# Mutating a minibinder against a Deinococcus lysozyme inhibitor domain protein

The target is a C-type lysozyme inhibitor domain-containing protein from Deinococcus.

Target sequence: MKKMLLLGGLVLALLEHAHASGGGLFMTSRTFICDGSQKIRVAYVRVDQAGPSFAILNWKGQPYGLAQALSASGARYAGLFGPPGSGGLEWWEHQGQATLNTFVSTDTRKTRPLLTSCKPDR

Starting minibinder sequence: MSELEKFYKELKKYFKTPEDLKKWLKKQAKKLPELAGLIKKILEENPDWNLKSLKKFEKKLKKLLKEAKDMEEIAIIYIVLNYVQGLIKIMEKQ

Co-folded model of the target and the binder:
């Protein structure tokens, strides 16, 4: 009881969301190192225990929200909007690594990589 | 089926109607009082949920996103924005 309260306001807010009668916002973030040197921070958001999941990232100084999408393997997040001249963004986690891709057109089945070999920063 | 349509279907499973989204937003304002101001601005837009009003709402949400001060505000705005954008895309396809 006391230890739960001493974990600070952020942990307390997360516990209230997980403990309460349903509604909540669950957030955690991770920094990745891509292509051996480039850093990107990704926040993972889930709406309630059973609600949809999103990823939030900053790319080239702009924030993007990417909703969880269907994936054959791993976790895939896709956004409707991306950098100027793109059809949107995709963040795909697979086997402990991730990639940031752009959609080359409105057909979201075709992608071009922006960051590859993204591994958690330790 | 496009990835946009698949995404909207998943979002709609959780927020089946705009009222479900509004109820959820009101709960967040009560649990996290620092978000109450933002959520009030979002709820005051109160669109008629047709294509014209949703495009106006989308424009307002994008402005709020530029003004967002922390990750919690960004998350709330993106949840609403993705819901609205999914509706717009479906309505434009008929």
């Amino acid at each position: 009881m006391k230890k739960m309260l001493l974990l600070g306001g952020l942990v307390l807010a997360l516990l209230e969301h997980a403990h309460a009668s349903g509604g909540g916002l669950f957030m955690t973030s991770r920094t990745f190192i891509c292509d051996g040197s480039q850093k990107i921070r990704v926040a993972y958001v889930r709406v309630d225990q059973a609600g949809p999941s999103f990823a939030i990232l900053n790319w080239k100084g702009q924030p993007y929200g990417l909703a969880q999408a269907l994936s054959a393997s791993g976790a895939r997040y896709a956004g409707l909007f991306g950098p100027p001249g793109s059809g949107g963004l995709e963040w795909w986690e697979h086997q402990g690594q991730a990639t940031l891709n752009t959609f080359v057109s409105t057909d979201t089945r075709k992608t071009r990589p922006l960051l590859t070999s993204c591994k958690p920063d330790r | 089926m496009s990835e946009l349509e698949k995404f909207y279907k998943e979002l709609k499973k959780y927020f089946k109607t705009p009222e479900d989204l509004k109820k959820w937003l009101k709960k967040q304002a009560k649990k996290l009082p620092e978000l109450a101001g933002l959520i009030k601005k979002i709820l005051e837009e109160n669109p008629d949920w047709n294509l014209k009003s949703l495009k106006k709402f989308e424009k307002k949400l994008k402005k709020l996103l530029k003004e967002a001060k922390d990750m919690e505000e960004i998350a709330i705005i993106y949840i609403v924005l993705n819901y609205v954008q999914g509706l717009i895309k479906i309505m434009e396809k008929q």

Every structure and binding outcome here is a computational prediction, and none comes from an experiment.

1. The first mutation is I79Q, in helix 5 of the binder, where the isoleucine rests against the target's V47 and F54. The mutant is predicted to bind less tightly than the starting design, which remains the current lead. It has no reliably modelled pose, so its contacts are unknown. A polar amide is probably a poor partner for these hydrophobic strand residues.

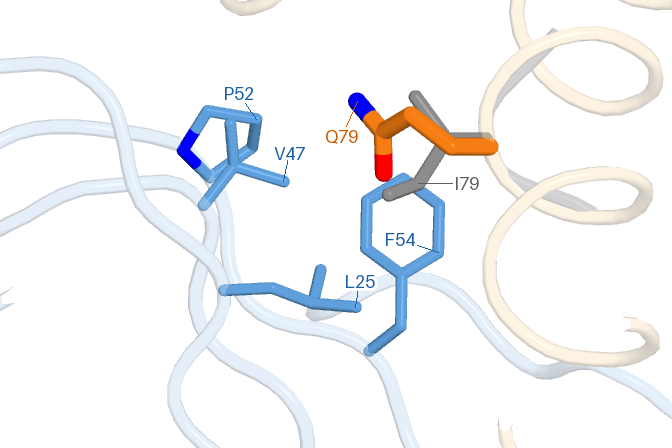
I79Q laid onto the earlier design's pose near target V47 and F54, with the old side chain in gray, the new one in orange and target residues in blue. These views use one predicted model apiece and draw its polar contacts as dashes; only those that persist from model to model count as bonds in the text.

2. This mutant combines Y14Q with I79M. Binder Y14, in helix 1, lies against target V47, D48 and G51 and hydrogen-bonds to D48, while I79 touches target V47 and F54. With both mutations made, the binder is expected to bind worse, and neither is kept. The pose is again uncertain. Losing the aromatic ring could hurt, as could trading a branched side chain for a flexible one, but the effects cannot be separated.

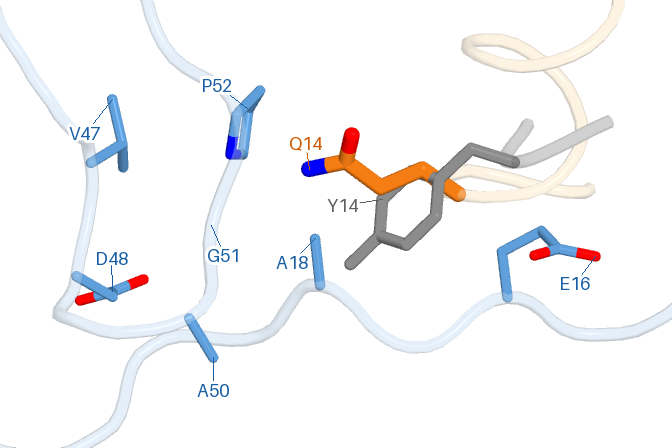
Y14Q, with target residues including V47, D48, G51 and P52.

3. Next, I79Q is paired with N82Y in helix 5. I79 sits on target V47 and F54, whereas N82 has no lasting contact with the target. The mutant's predicted affinity sinks far below that of the current lead, so the starting design stays. No dependable pose emerges. The drop is larger than with I79Q alone, which suggests that a bulky ring at position 82 adds a cost, at least in this combination.

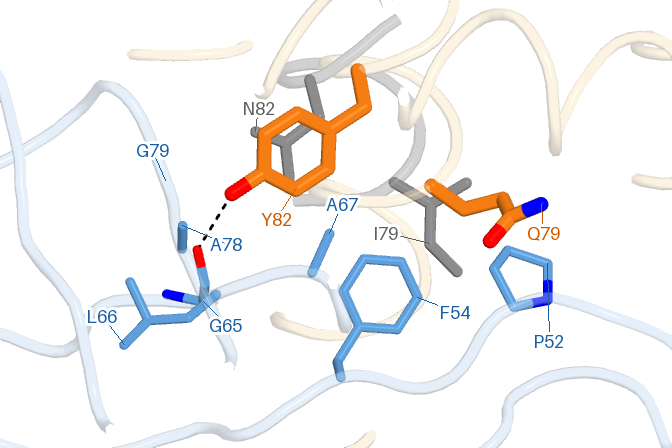
N82Y and I79Q, with target residues including F54, G65, L66 and A67.

4. E3D and K89R change opposite ends of the binder's sequence. E3, in helix 1, forms a salt bridge with target R76, and K89, in helix 5, has no consistent target partner. The pair is expected to strengthen the complex, and this mutant becomes the current lead. D3 keeps the salt bridge and adds a hydrogen bond to target T108, while R89 just grazes target L80. Both mutations preserve charge, so the gain may come from better side-chain geometry at either site.

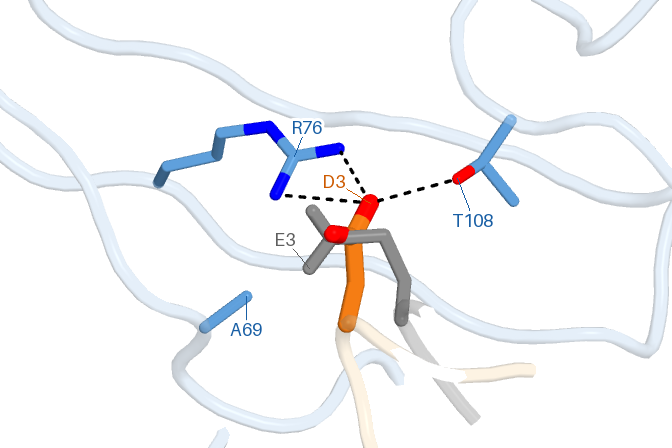
E3D, with target A69, R76 and T108.

5. D3N and K31N each replace a charge with a neutral amide. D3 has its salt bridge to target R76 and hydrogen bond to T108, and K31, in helix 2, brushes target G22 and G23. By prediction, this mutant should bind less tightly than the current lead, and it is dropped. N3 rests against target A78 without either polar interaction, and N31 skims target G23. The lost salt bridge is a plausible cause, though K31N may contribute.

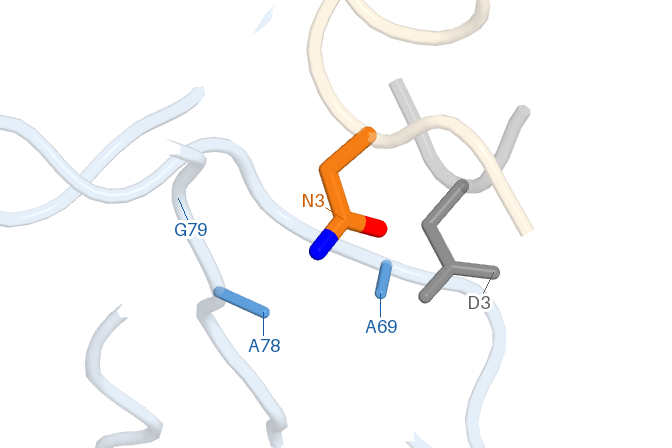
D3N, with the old binder laid onto the new pose, beside target A69, A78 and G79.

6. Y78I changes a helix 5 tyrosine that lies on the target's strand residues Y64 and G65. With this mutation, the binder is predicted to bind better, and I78 is carried forward. The isoleucine touches only target G65. A compact hydrophobic side chain may sit more comfortably in this version of the binder, but the contacts alone do not explain the gain.

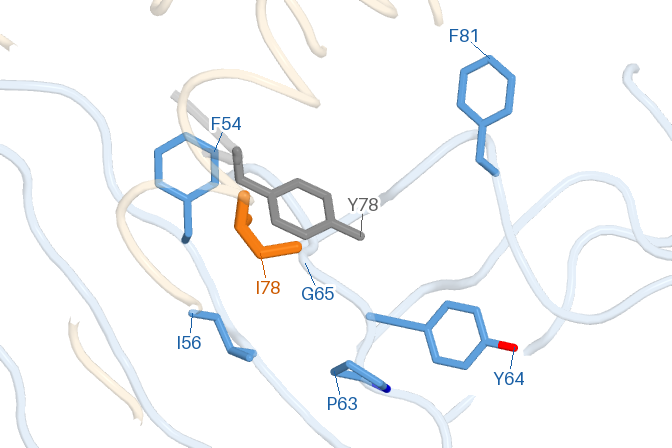
Y78I, with target residues including P63, Y64 and G65.

7. This mutant carries Y14K and I78Y. Y14 covers target V47, D48, G51 and P52 and hydrogen-bonds to D48, while I78 meets target G65. Computed affinity falls far below the current lead's, and both mutations are discarded. K14 keeps V47 and forms a salt bridge with D48 but gives up G51 and P52, and Y78 touches target P63 and G65. The binder also shifts. Its M71 reaches target R41, but W24 and Q28 lose their hydrogen bonds to target D48 and the G24 backbone, and K31 leaves target G23. A charge pair may be a poor substitute for the ring at position 14, although that mutation is not tested alone.

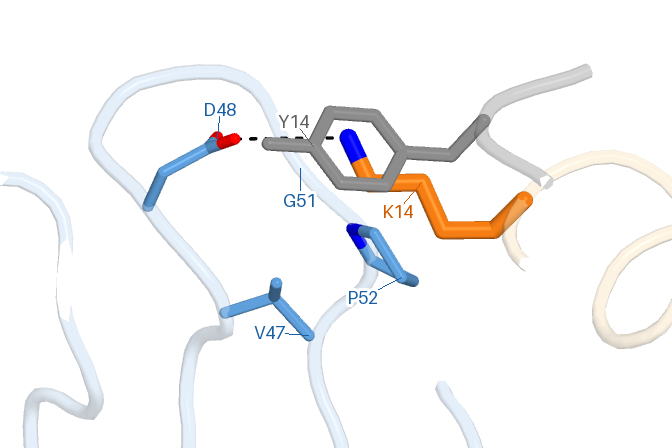
Y14K, with target V47, D48, G51 and P52.

8. L32I and E58D are both conservative mutations. L32, in a binder loop, touches target G22, and E58, in helix 4, makes no stable contact with the target. Together they are expected to strengthen the complex, giving a new current lead. I32 now lies against target G23, while D58 stays off the interface. Isoleucine may fit this glycine-rich target loop better, but the pair does not show which mutation matters.

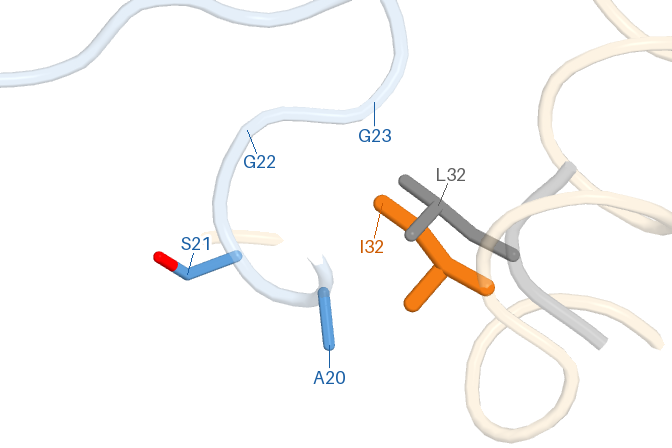
L32I, with target A20, S21, G22 and G23.

9. D58E restores the glutamate in helix 4, where the aspartate has no regular target partner. The mutant is predicted to bind less tightly than the current lead, so D58 stays. E58 makes glancing contact with target F81, binder Q85 also settles against F81, and binder W24 loses target G24. This single mutation shows that the predictions prefer aspartate here. Since D58 does not engage the target, its effect is probably indirect.

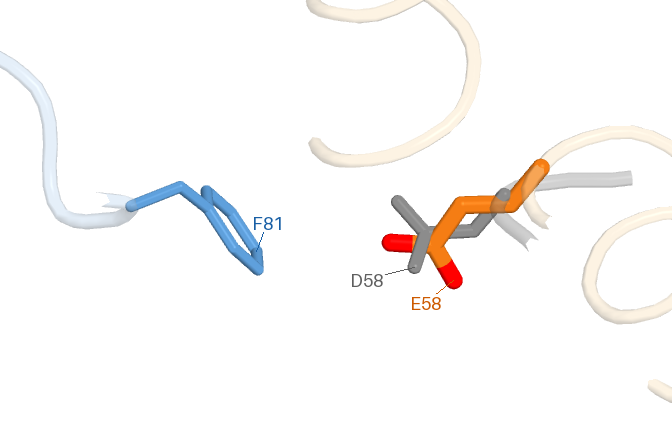
D58E, with target F81.

10. I78Y is now made alone, replacing an isoleucine that touches target G65. With the tyrosine back, the binder is expected to bind better, and this mutant becomes the current lead. Y78 spreads over target P63, Y64, G65 and F81 and hydrogen-bonds to the P63 backbone. Elsewhere, binder F7 gains target R76, and binder N82 gains target A67. The preference is the reverse of that in mutant 6. L32I and E58D have arrived in between, so they may alter how this position meets the target.

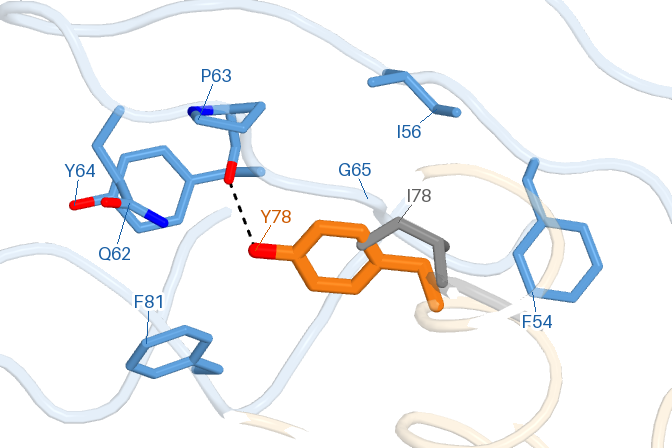
I78Y, with target residues including P63, Y64, G65 and F81.

11. Y78A removes the ring that contacts target P63, Y64, G65 and F81, along with the hydrogen bond to P63. Predicted affinity stays about level with the current lead's, and the lead keeps its tyrosine. A78 touches only G65, and binder F7 loses target R76. The tyrosine's extra contacts apparently add little net benefit, so they cannot fully explain mutant 10 either.

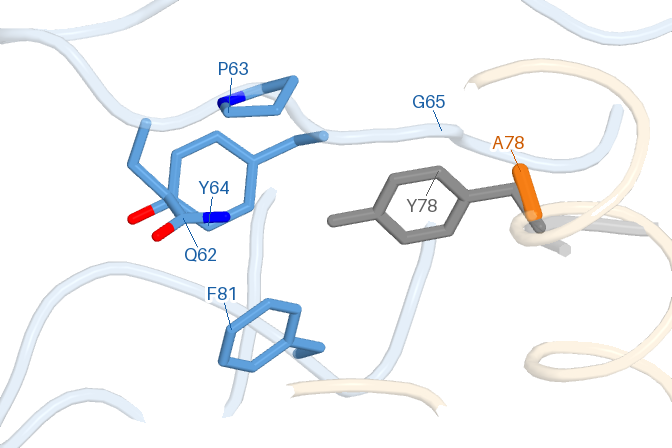
Y78A, with target Q62, P63, Y64, G65 and F81.

12. L4M changes a helix 1 leucine that leans on target L80. The mutation is expected to weaken the complex greatly and is not kept. M4 still reaches L80, but the binder moves. Its F7 leaves target A69, R76 and A78 for P52 and F54, and its D3 meets target A69. The branched leucine may hold helix 1 in a position that the more flexible methionine does not support.

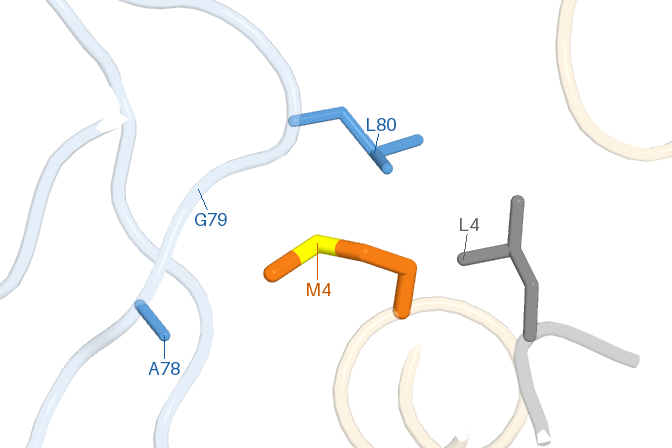
L4M, with the old binder laid onto the new pose, beside target A78, G79 and L80.

13. W24R and M71V come together. W24, in helix 2, lies against target G24, L25 and V47 and hydrogen-bonds to D48. M71, in helix 5, contacts target M27, A43 and I56. The mutant is predicted to bind far less tightly than the current lead, which stands. R24 forms a salt bridge with D48 but loses the tryptophan's packing, and V71 keeps M27 while exchanging A43 and I56 for target L12. Binder Y14 and I32 also lose their packing against target D48 and G23, respectively. Poorer hydrophobic coverage at either mutated site could explain the drop.

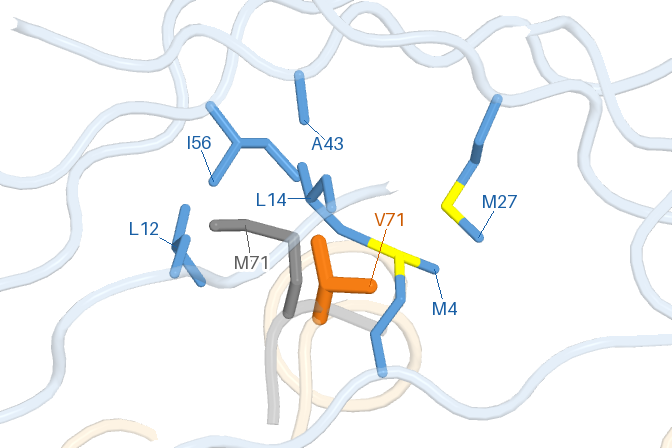
M71V, with target residues including L12, M27, A43 and I56.

14. Y8I replaces a helix 1 tyrosine that has no persistent contact with the target. With this mutation, the binder is predicted to bind much worse, so Y8 stays. I8 does not engage the target either, but nearby binder residues change partners. F7 trades target A69, R76 and A78 for A67, while D3 gains target A69 and a salt bridge to R76, which the current lead's model no longer shows. The tyrosine may help to position helix 1 from within the binder.

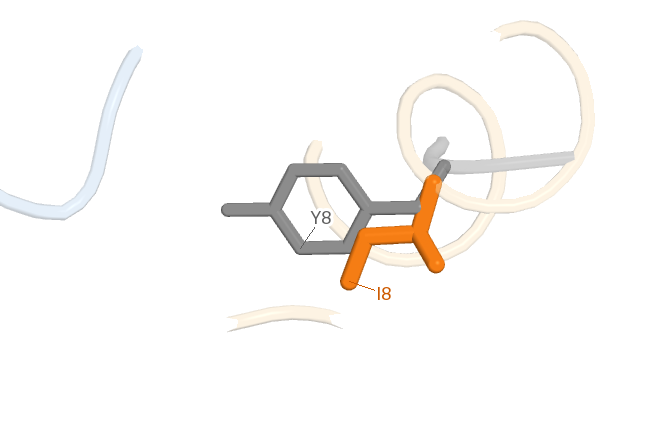
Y8I, with the old binder laid onto the new pose and no target residue close enough to draw.

15. Y8W is combined with Q28S. Y8 sits off the interface, and Q28, in helix 2, hydrogen-bonds to the backbone of target G24. Modelled affinity sinks far below the current lead's, and neither mutation is retained. S28 preserves the hydrogen bond and W8 finds no stable target partner, yet the pose changes. Binder F7 leaves target A69, R76 and A78 for P52, and D3 again picks up A69 and the R76 salt bridge. The resemblance to Y8I points toward position 8, though Q28S cannot be excluded.

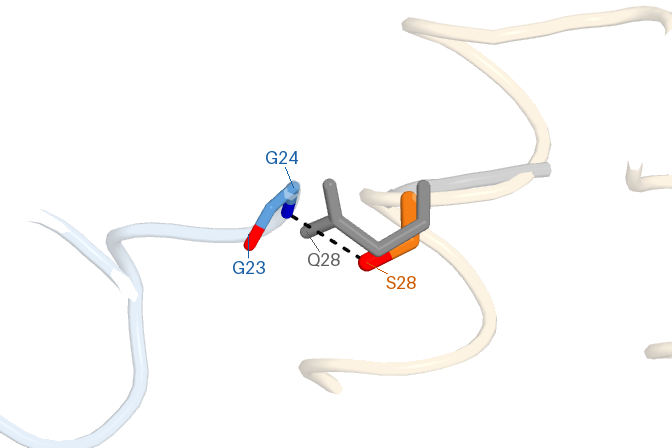
Q28S, with the old binder laid onto the new pose, beside target G23 and G24.

16. Y8K puts a flexible, charged side chain in place of the same tyrosine, which lacks a target partner. It is expected to weaken the complex greatly, and the current lead is unchanged. K8 also stays off the target, but the binder repositions. Its D3 meets target A69, and its F7 moves from target A69, R76 and A78 to P52 and F54. Both hydrophobic and charged replacements fare badly, which suggests that tyrosine's particular shape and chemistry support this part of the binder.

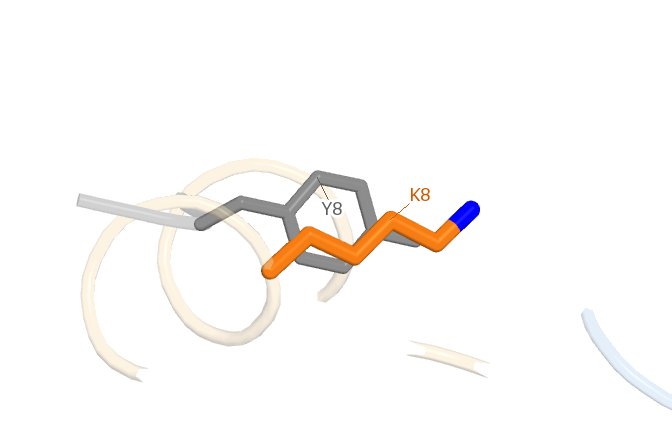
Y8K, with the old binder laid onto the new pose and no target residue within drawing distance.

The best design overall is mutant 10, which differs from the start by E3D, L32I, E58D and K89R. It is predicted to bind far better than the starting design, and its interface is modelled with confidence.

Final sequence: MSDLEKFYKELKKYFKTPEDLKKWLKKQAKKIPELAGLIKKILEENPDWNLKSLKKFDKKLKKLLKEAKDMEEIAIIYIVLNYVQGLIRIMEKQ

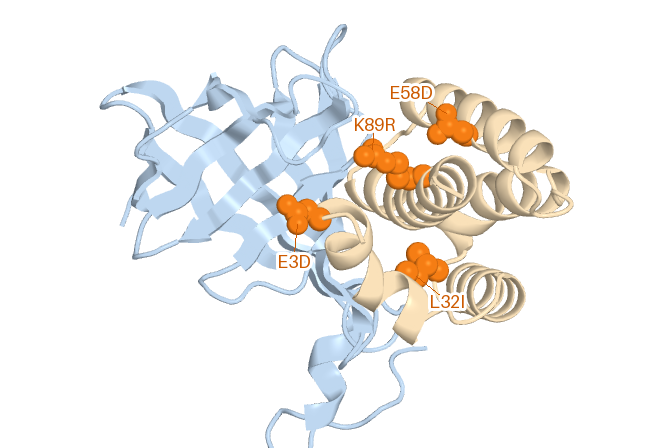
The whole final complex, with the target in pale blue, the binder in pale orange and the side chains that differ from the start as orange spheres.

Against this target, the predictions favor hydrophobic and aromatic side chains laid across its strands. In binder helix 5, M71 covers target M27, A43 and I56, and I79 covers V47 and F54. Binder Y14 and W24 each combine ring packing against target V47 with a hydrogen bond to D48. In helix 1, L4 meets target L80, and F7 sits against A69, R76, A78 and F103. Around these, the binder's polar Q28, N82, Q85 and R89 hydrogen-bond to the target's backbone.

The predictions also favor tyrosine at binder position 8 and aspartate at 58, although neither holds the target directly. Aspartate at 3, isoleucine at 32 and arginine at 89 have support only from paired mutations, and the D3 salt bridge is absent from the final model. Position 78 depends on its context, with alanine doing about as well as tyrosine in the final design.

The predictions argue against glutamine at binder position 79, methionine at 4 and the tested replacements for Y8. Mutants that move F7 off target A69 and A78 all fare much worse. So do the paired mutants that exchange the ring at 14 or 24 for a positive charge, even though they gain a salt bridge to target D48.